# Fitting a nanobody to PqqD

How do you cover a greasy surface without stranding the polar groups around it? That is the problem posed by this site on coenzyme PQQ synthesis protein D (PqqD) from Victivallales. Its strands and helices mix hydrophobic side chains with charges and backbone groups, which need new partners when a binder displaces their water.

The target sequence: MKVNPEIILREEFDGSAFLFNPDDGQIFGLNPTAKFIWKSLARDETPEQILAGLAEHSASPLPPEAEKDLNDFLLQLQDKGYLSRN

The starting nanobody: QVQLQESGGGLVQPGGSLRLSCAASGFTFGDYLMSWVRQAPGEGREWVSYIFPYSDDTYYADSVKGRFTIARDNVKNTLYLLMDSLKSDDTAVYYCARYELPESGYYYGDENAVWGQGTQVTVSS

Modelled complex:
């Protein structure tokens, strides 16, 4: 999976971010967890590596649904054209 | 309570200019992503411009680049769209919007924006 290089990441003071597509004006607000995931994808990390990184940087154990929530988010990014398939 | 009110629309000839205003209340203006979005009859909404929080960095749709300018005045809590060299294709209702960040879940689209009521711009000879 590769991030679309045309997507602009805008980080904000409060730890949140926006993903912005200048071609069509599509914008997503990201919470700090989603920002971490996007940055990990930009470093070519696998879903397993991302999940491990989330667990490492969390103050508490990840909820049981964390892997499913991650995979659902990755599918949304693919459907929107922000993340390549395969 | 967050409220946005657009004004400054009207009928203008091609090549003309308009300045749209969006008066805002209920929040600190410079802390938010703000935008202008337009909707022509029978079409979906088309983004026009963004102005990003804190830095005031701006982005424009290709269709308006070089002709439109987004700006904000944080003292007056007012967002502006300065439109020059207007064309018939610019005819639309223009909305200002303020975007929020997600409280839960990983991401939000434009469904979490607060919208104004819109102001009509008509470019006709």
């Amino acid at each position: 999976m590769k991030v679309n290089p045309e997507i602009i990441l805008r980080e904000e003071f409060d730890g949140s971010a926006f993903l912005f597509n200048p071609d069509d004006g599509q914008i997503f607000g990201l919470n700090p967890t989603a920002k971490f995931i996007w940055k990990s994808l930009a470093r070519d990390e696998t879903p397993e590596q991302i999940l491990a990184g989330l667990a490492e940087h969390s103050a508490s154990p990840l909820p049981p649904e964390a892997e499913k929530d991650l995979n659902d988010f990755l599918l949304q990014l693919q459907d929107k054209g922000y993340l390549s398939r395969n | 309570q967050v409220q946005l009110q657009e004004s400054g629309g009207g009928l203008v000839q091609p090549g003309g200019s308009l300045r749209l205003s969006c008066a805002a209340s209920g929040f600190t203006f410079g802390d938010y992503l703000m935008s202008w979005v337009r909707q022509a009859p029978g079409e979906g909404r088309e983004w026009v411009s963004y102005i990003f929080p804190y830095s005031d960095d701006t982005y424009y749709a290709d269709s308006v680049k070089g002709r439109f300018t987004i700006a904000r005045d944080n003292v007056k809590n007012t967002l502006y769209l300065l439109m020059d060299s207007l064309k018939s294709d610019d005819t639309a209702v223009y909305y200002c919007a303020r975007y929020e960040l997600p409280e839960s879940g990983y991401y939000y689209g434009d469904e979490n924006a607060v919208w104004g009521q819109g102001t009509q711009v008509t470019v006709s000879s």

All structures and outcomes here come from predicted complexes and their scores, not from measurement. Numbering is sequential along each chain rather than by an antibody scheme. Residues belong to the nanobody unless marked as the target's, and each step is compared with the working design, the best so far.

## 1. F52Q/P53Y/P102H

F52Q/P53Y/P102H is disfavored by the calculation. In CDR2, F52 lies against target R10, F18, F20 and I27, and P53 meets target E12. In CDR3, P102 covers target G29, L30 and N31. The variant cannot be placed reliably, so the loss of the aromatic ring is only one possible cause.

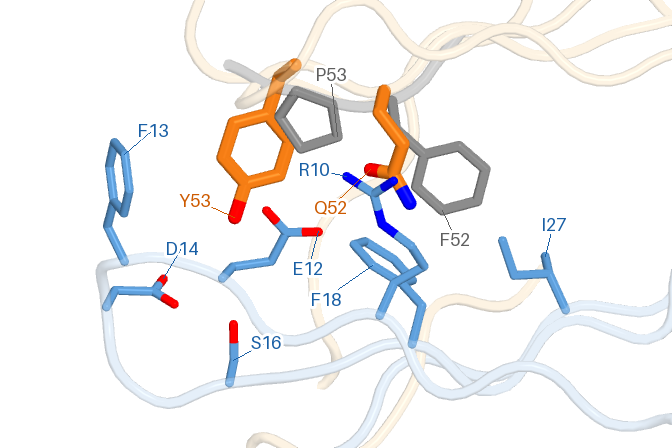
F52Q and P53Y overlaid on the earlier pose, with old side chains gray, new ones orange and target residues, including R10, E12 and F18, blue. Each close-up shows one of several predicted models, with close polar atoms joined by dashes; the discussion ignores those that don't recur across predictions.

## 2. D110G

D110G is superior by the score and enters the working design. This CDR3 aspartate has no steady partner, whereas glycine forms a backbone-to-backbone hydrogen bond with target G29. Its flexibility may let the loop approach the strand, apparently outweighing losses that include hydrogen bonds from W47 to target D24 and from Y106 to target N31.

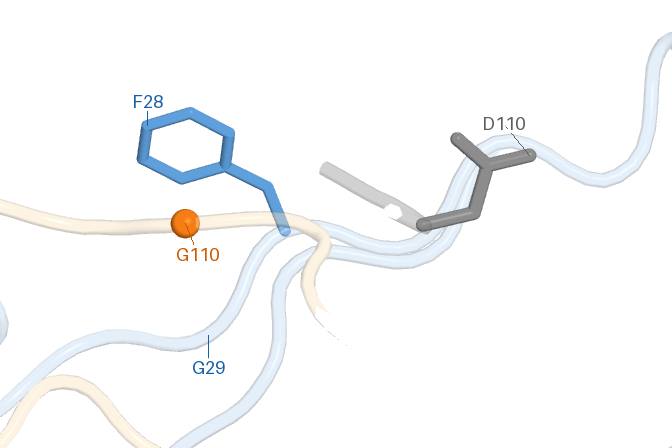
D110G beside target F28 and G29, with the old binder overlaid on the new pose.

## 3. L33D/Y59R/G110E

The calculation strongly disfavors L33D/Y59R/G110E and finds no dependable pose. Charges replace L33, which touches target F18 and I27, and Y59, which touches target I8 and F20. Burying charge there is probably costly, although losing the new glycine could also matter.

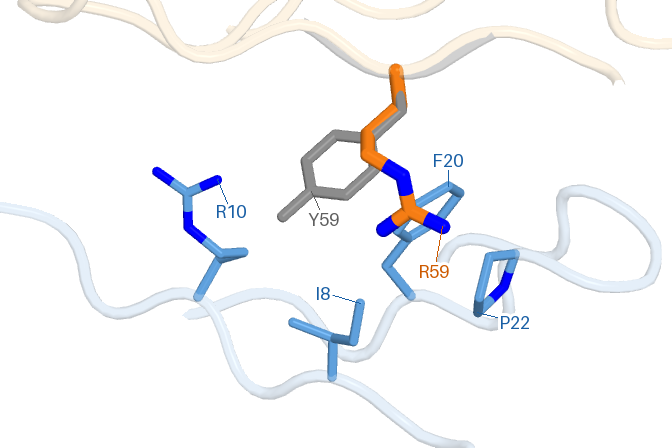
Y59R overlaid on the earlier pose near target I8, R10 and F20.

## 4. Y99L

Y99L scores as inferior, so tyrosine stays. Both side chains reach target I27 from CDR3, and the contacts do not explain the difference.

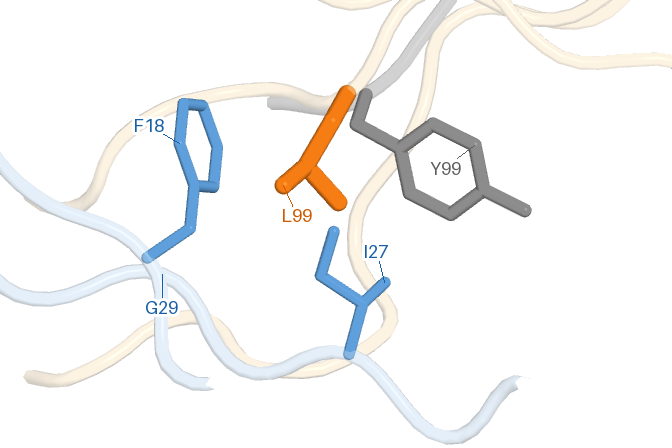
Y99L with target F18, I27 and G29.

## 5. Y108Q/N112F

Y108Q/N112F is favored and carried forward. Position 108 only grazes the target before and after, but F112 settles against target I27, where asparagine has no lasting contact. Elsewhere, P53 gains target F18 and Y54 hydrogen-bonds to target D14, while L101 loses target F18 and P102 loses target G29. Extra hydrophobic cover plausibly helps, though neither substitution is tested alone.

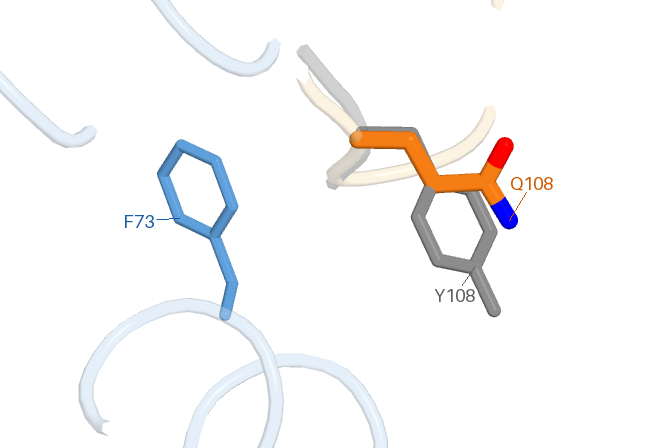
Y108Q beside target F73.

## 6. Y99R

Y99R is far inferior by the score. In the current working design, Y99 contacts target F18, I27, F28 and G29, hydrogen-bonding to the last one's backbone. Arginine leaves the binding arrangement uncertain, probably because its charge suits this largely nonpolar patch poorly.

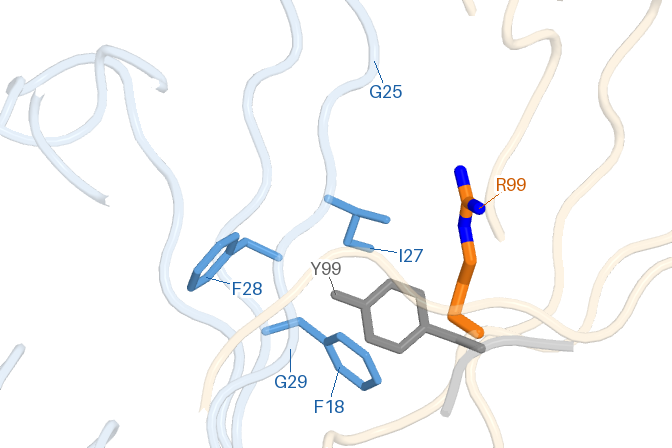
Y99R among target F18, I27, F28 and G29.

## 7. Y50M/F52T/Y106H

Y50M/F52T/Y106H is heavily disfavored, with no trustworthy pose. It removes the CDR2 rings covering target F20 and I27, along with the Y50 hydrogen bond to the backbone of target G25. Those losses seem a likelier cause than the change at Y106, which bonds to target N31 through its backbone, but the effects cannot be separated.

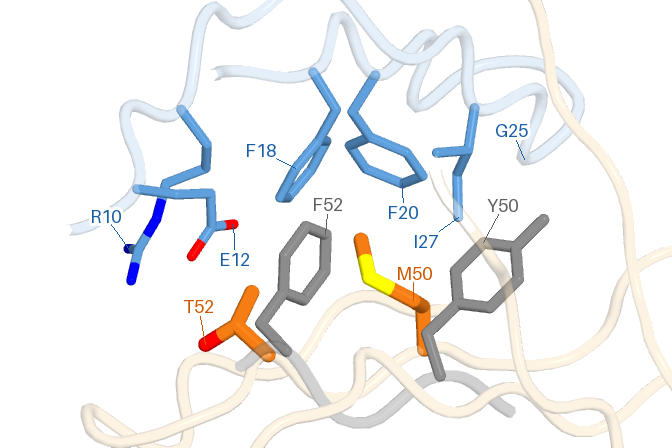
F52T and Y50M with target F18, F20, G25 and I27.

## 8. P102F/F112S

By the score, P102F/F112S is much inferior. P102 only brushes target N31, and the larger phenylalanine finds no steady partner. Serine gives up the F112 contact with target I27, and Y54 loses target D14. This fits a useful role for F112 without proving it.

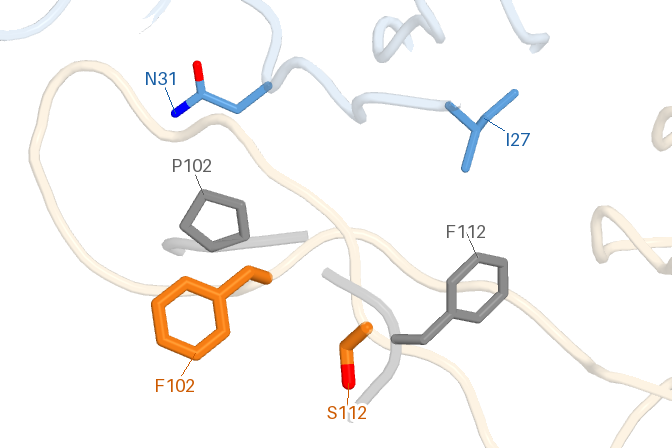
P102F and F112S near target I27 and N31.

## 9. Y99L/S104D/Y107F

The calculation favors Y99L/S104D/Y107F, which becomes the working design. Where S104 merely skims target N31, D104 rests against target P32 and hydrogen-bonds to the backbone and side chain of target T33. Aspartate often suits such a helix start, where backbone NH groups lack partners.

F107 keeps most of the tyrosine's contacts among the target's helices, including I37, L54 and L70. E111 gains contact with target F28 and a salt bridge to target K80. L99 retains target F18 and I27 but loses the hydrogen bond to target G29. Since Y99L alone is inferior in step 4, its companions may be carrying it.

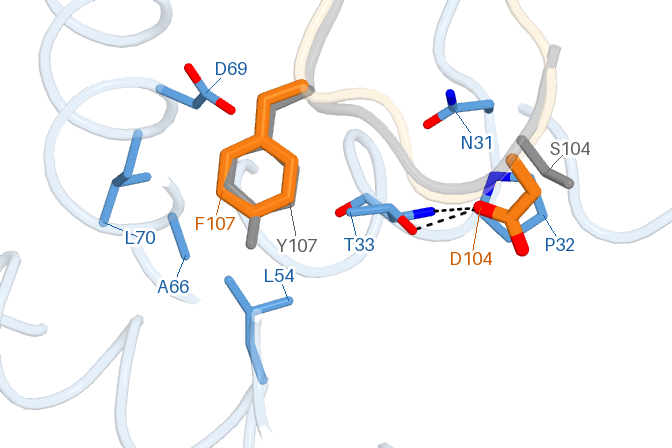
Y107F and S104D with target P32, T33, L54 and L70.

## 10. F52Y/L99I/E111P

F52Y/L99I/E111P is strongly disfavored. No reliable complex emerges, but proline cannot keep the E111 salt bridge to target K80. An added hydroxyl at 52 and altered branching at 99 might also disturb the fit over target F18 and I27.

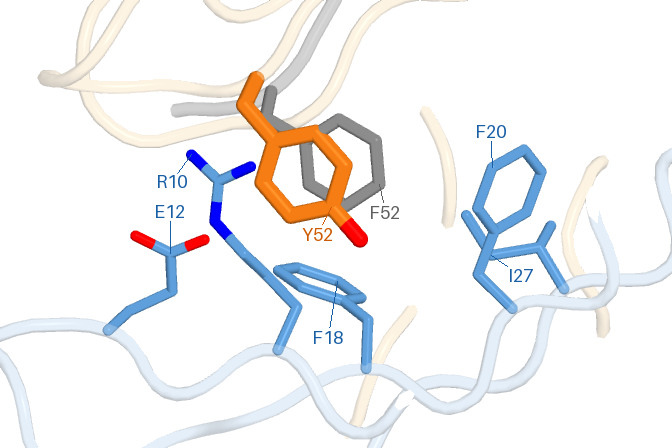
F52Y overlaid on the earlier pose near target R10, F18, F20 and I27.

## 11. P53K/P102I

P53K/P102I scores as far inferior. K53 gains a salt bridge to target D14 but drops proline's contact with target F18. The backbone bonds from positions 102 and 103 to target N31 disappear, and F52 loses target F20. The prolines may shape their loops in ways that a new charge pair cannot repay.

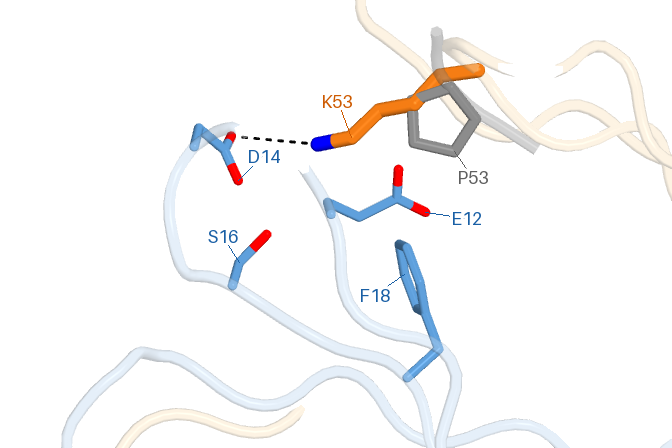
P53K with target E12, D14 and F18.

## 12. P102S/D104G/E111D

The calculation disfavors P102S/D104G/E111D. D111 keeps the salt bridge to target K80 but no longer reaches target F28. S102 and G104 let go of target N31, P32 and T33, suggesting a looser hold on the helix start despite new contacts from L101 and Y106.

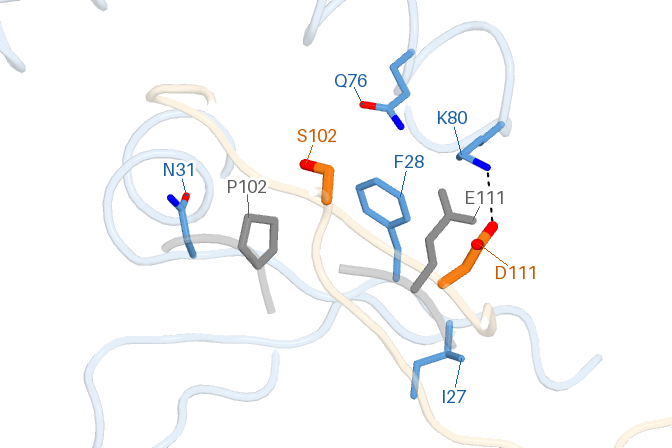
E111D and P102S with target F28, N31 and K80.

## 13. F52Y/L101D/F107Y

F52Y/L101D/F107Y is much inferior by the score, and its placement is unresolved. Aspartate puts charge where L101 lies against target G29 and L30, while both rings gain hydroxyls. Earlier working designs accommodate Y107, so suspicion falls more on the other substitutions.

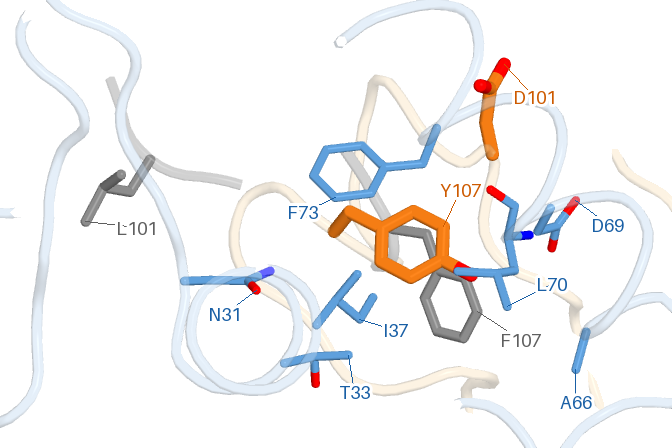
F107Y and L101D near target N31, T33, I37 and L70.

## 14. E103R

E103R is essentially tied by the score, and the working design keeps glutamate. Either residue bonds to target N31 through its backbone, which probably explains why reversing the charge matters so little.

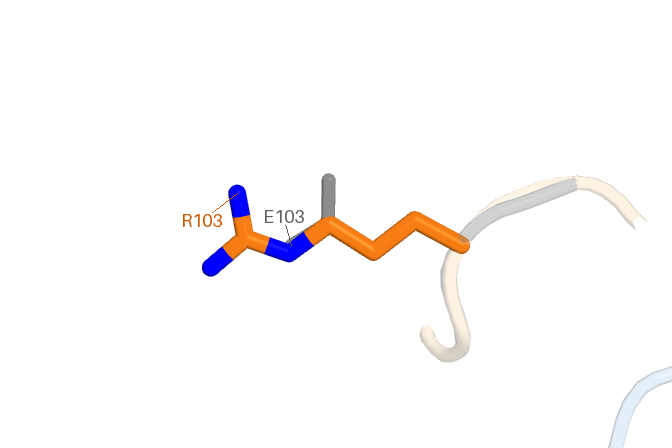
E103R, with no target residue close enough to draw.

## 15. S55K/Y106S/F107T

S55K/Y106S/F107T is disfavored. Lysine loses the S55 hydrogen bond to target R10, while S106 preserves the backbone bond to target N31. T107 touches target I37 and F73 and bonds to the backbone of target D69, but abandons target L54, A66 and L70. Threonine may be too small for this space.

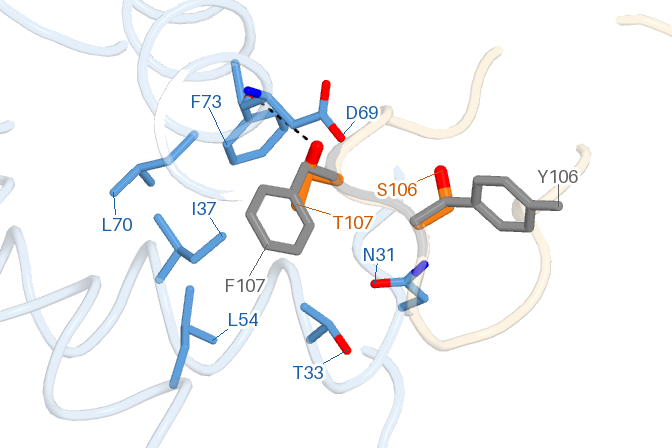
F107T and Y106S with target N31, I37, D69 and F73.

## 16. Y50M/L101N/D104W

The calculation heavily disfavors Y50M/L101N/D104W. Methionine keeps tyrosine's neighbors but not its hydrogen bond to target G25. N101 loses target G29 and L30, and W104 loses target P32 and T33. Any of these losses could contribute.

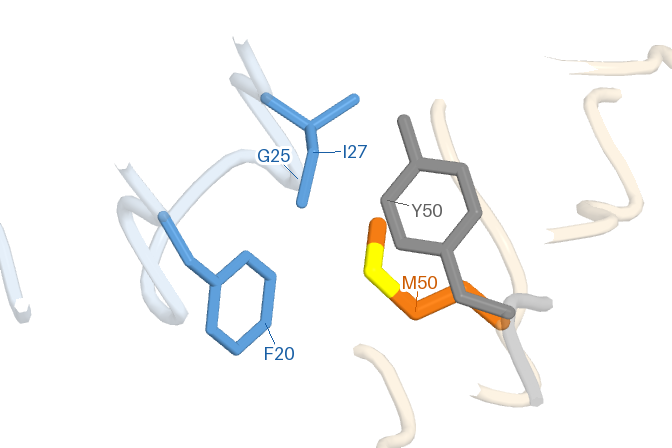
Y50M against target F20, G25 and I27.

## 17. D104E

D104E is inferior by the score, so aspartate stays. Glutamate makes the same contacts with target P32 and T33, leaving the result unexplained. Its longer, more flexible side chain may be costlier to hold in place.

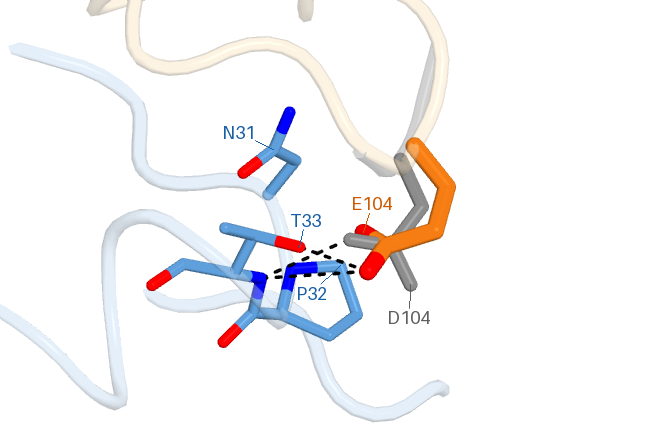
D104E beside target N31, P32 and T33.

## What PqqD asks of a binder

The best design is the one from step 9: QVQLQESGGGLVQPGGSLRLSCAASGFTFGDYLMSWVRQAPGEGREWVSYIFPYSDDTYYADSVKGRFTIARDNVKNTLYLLMDSLKSDDTAVYYCARLELPEDGYFQGGEFAVWGQGTQVTVSS

It carries Y99L/S104D/Y107F/Y108Q/D110G/N112F and is far superior to the start by the score, with moderate confidence in its predicted interface.

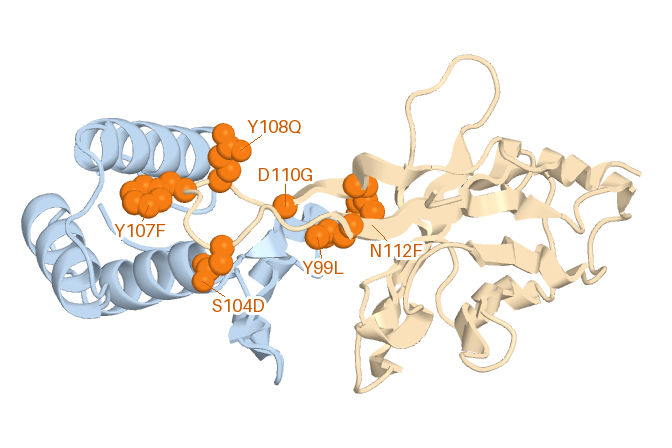
The final complex, with the target pale blue, the binder pale orange and side chains that differ from the start as orange spheres.

The predictions favor hydrophobic cover over target F18, F20 and I27, supplied by L33, Y50, F52, L99 and F112, with L101 against target L30 and an aromatic ring at 107 among the helices. Polar partners surround this cover: S55 and D57 for target R10, Y54 for target D14, and E111 for target K80. The calculation also prefers glycine at 110 beside target G29, and aspartate over glutamate at 104 beside target T33.

Position 103, which works through its backbone, tolerates charge reversal, whereas arginine at 99 is strongly disfavored. The combined substitutions argue, less directly, against replacing the prolines at 53 and 102, shrinking the contacting rings, or putting charge on the hydrophobic face.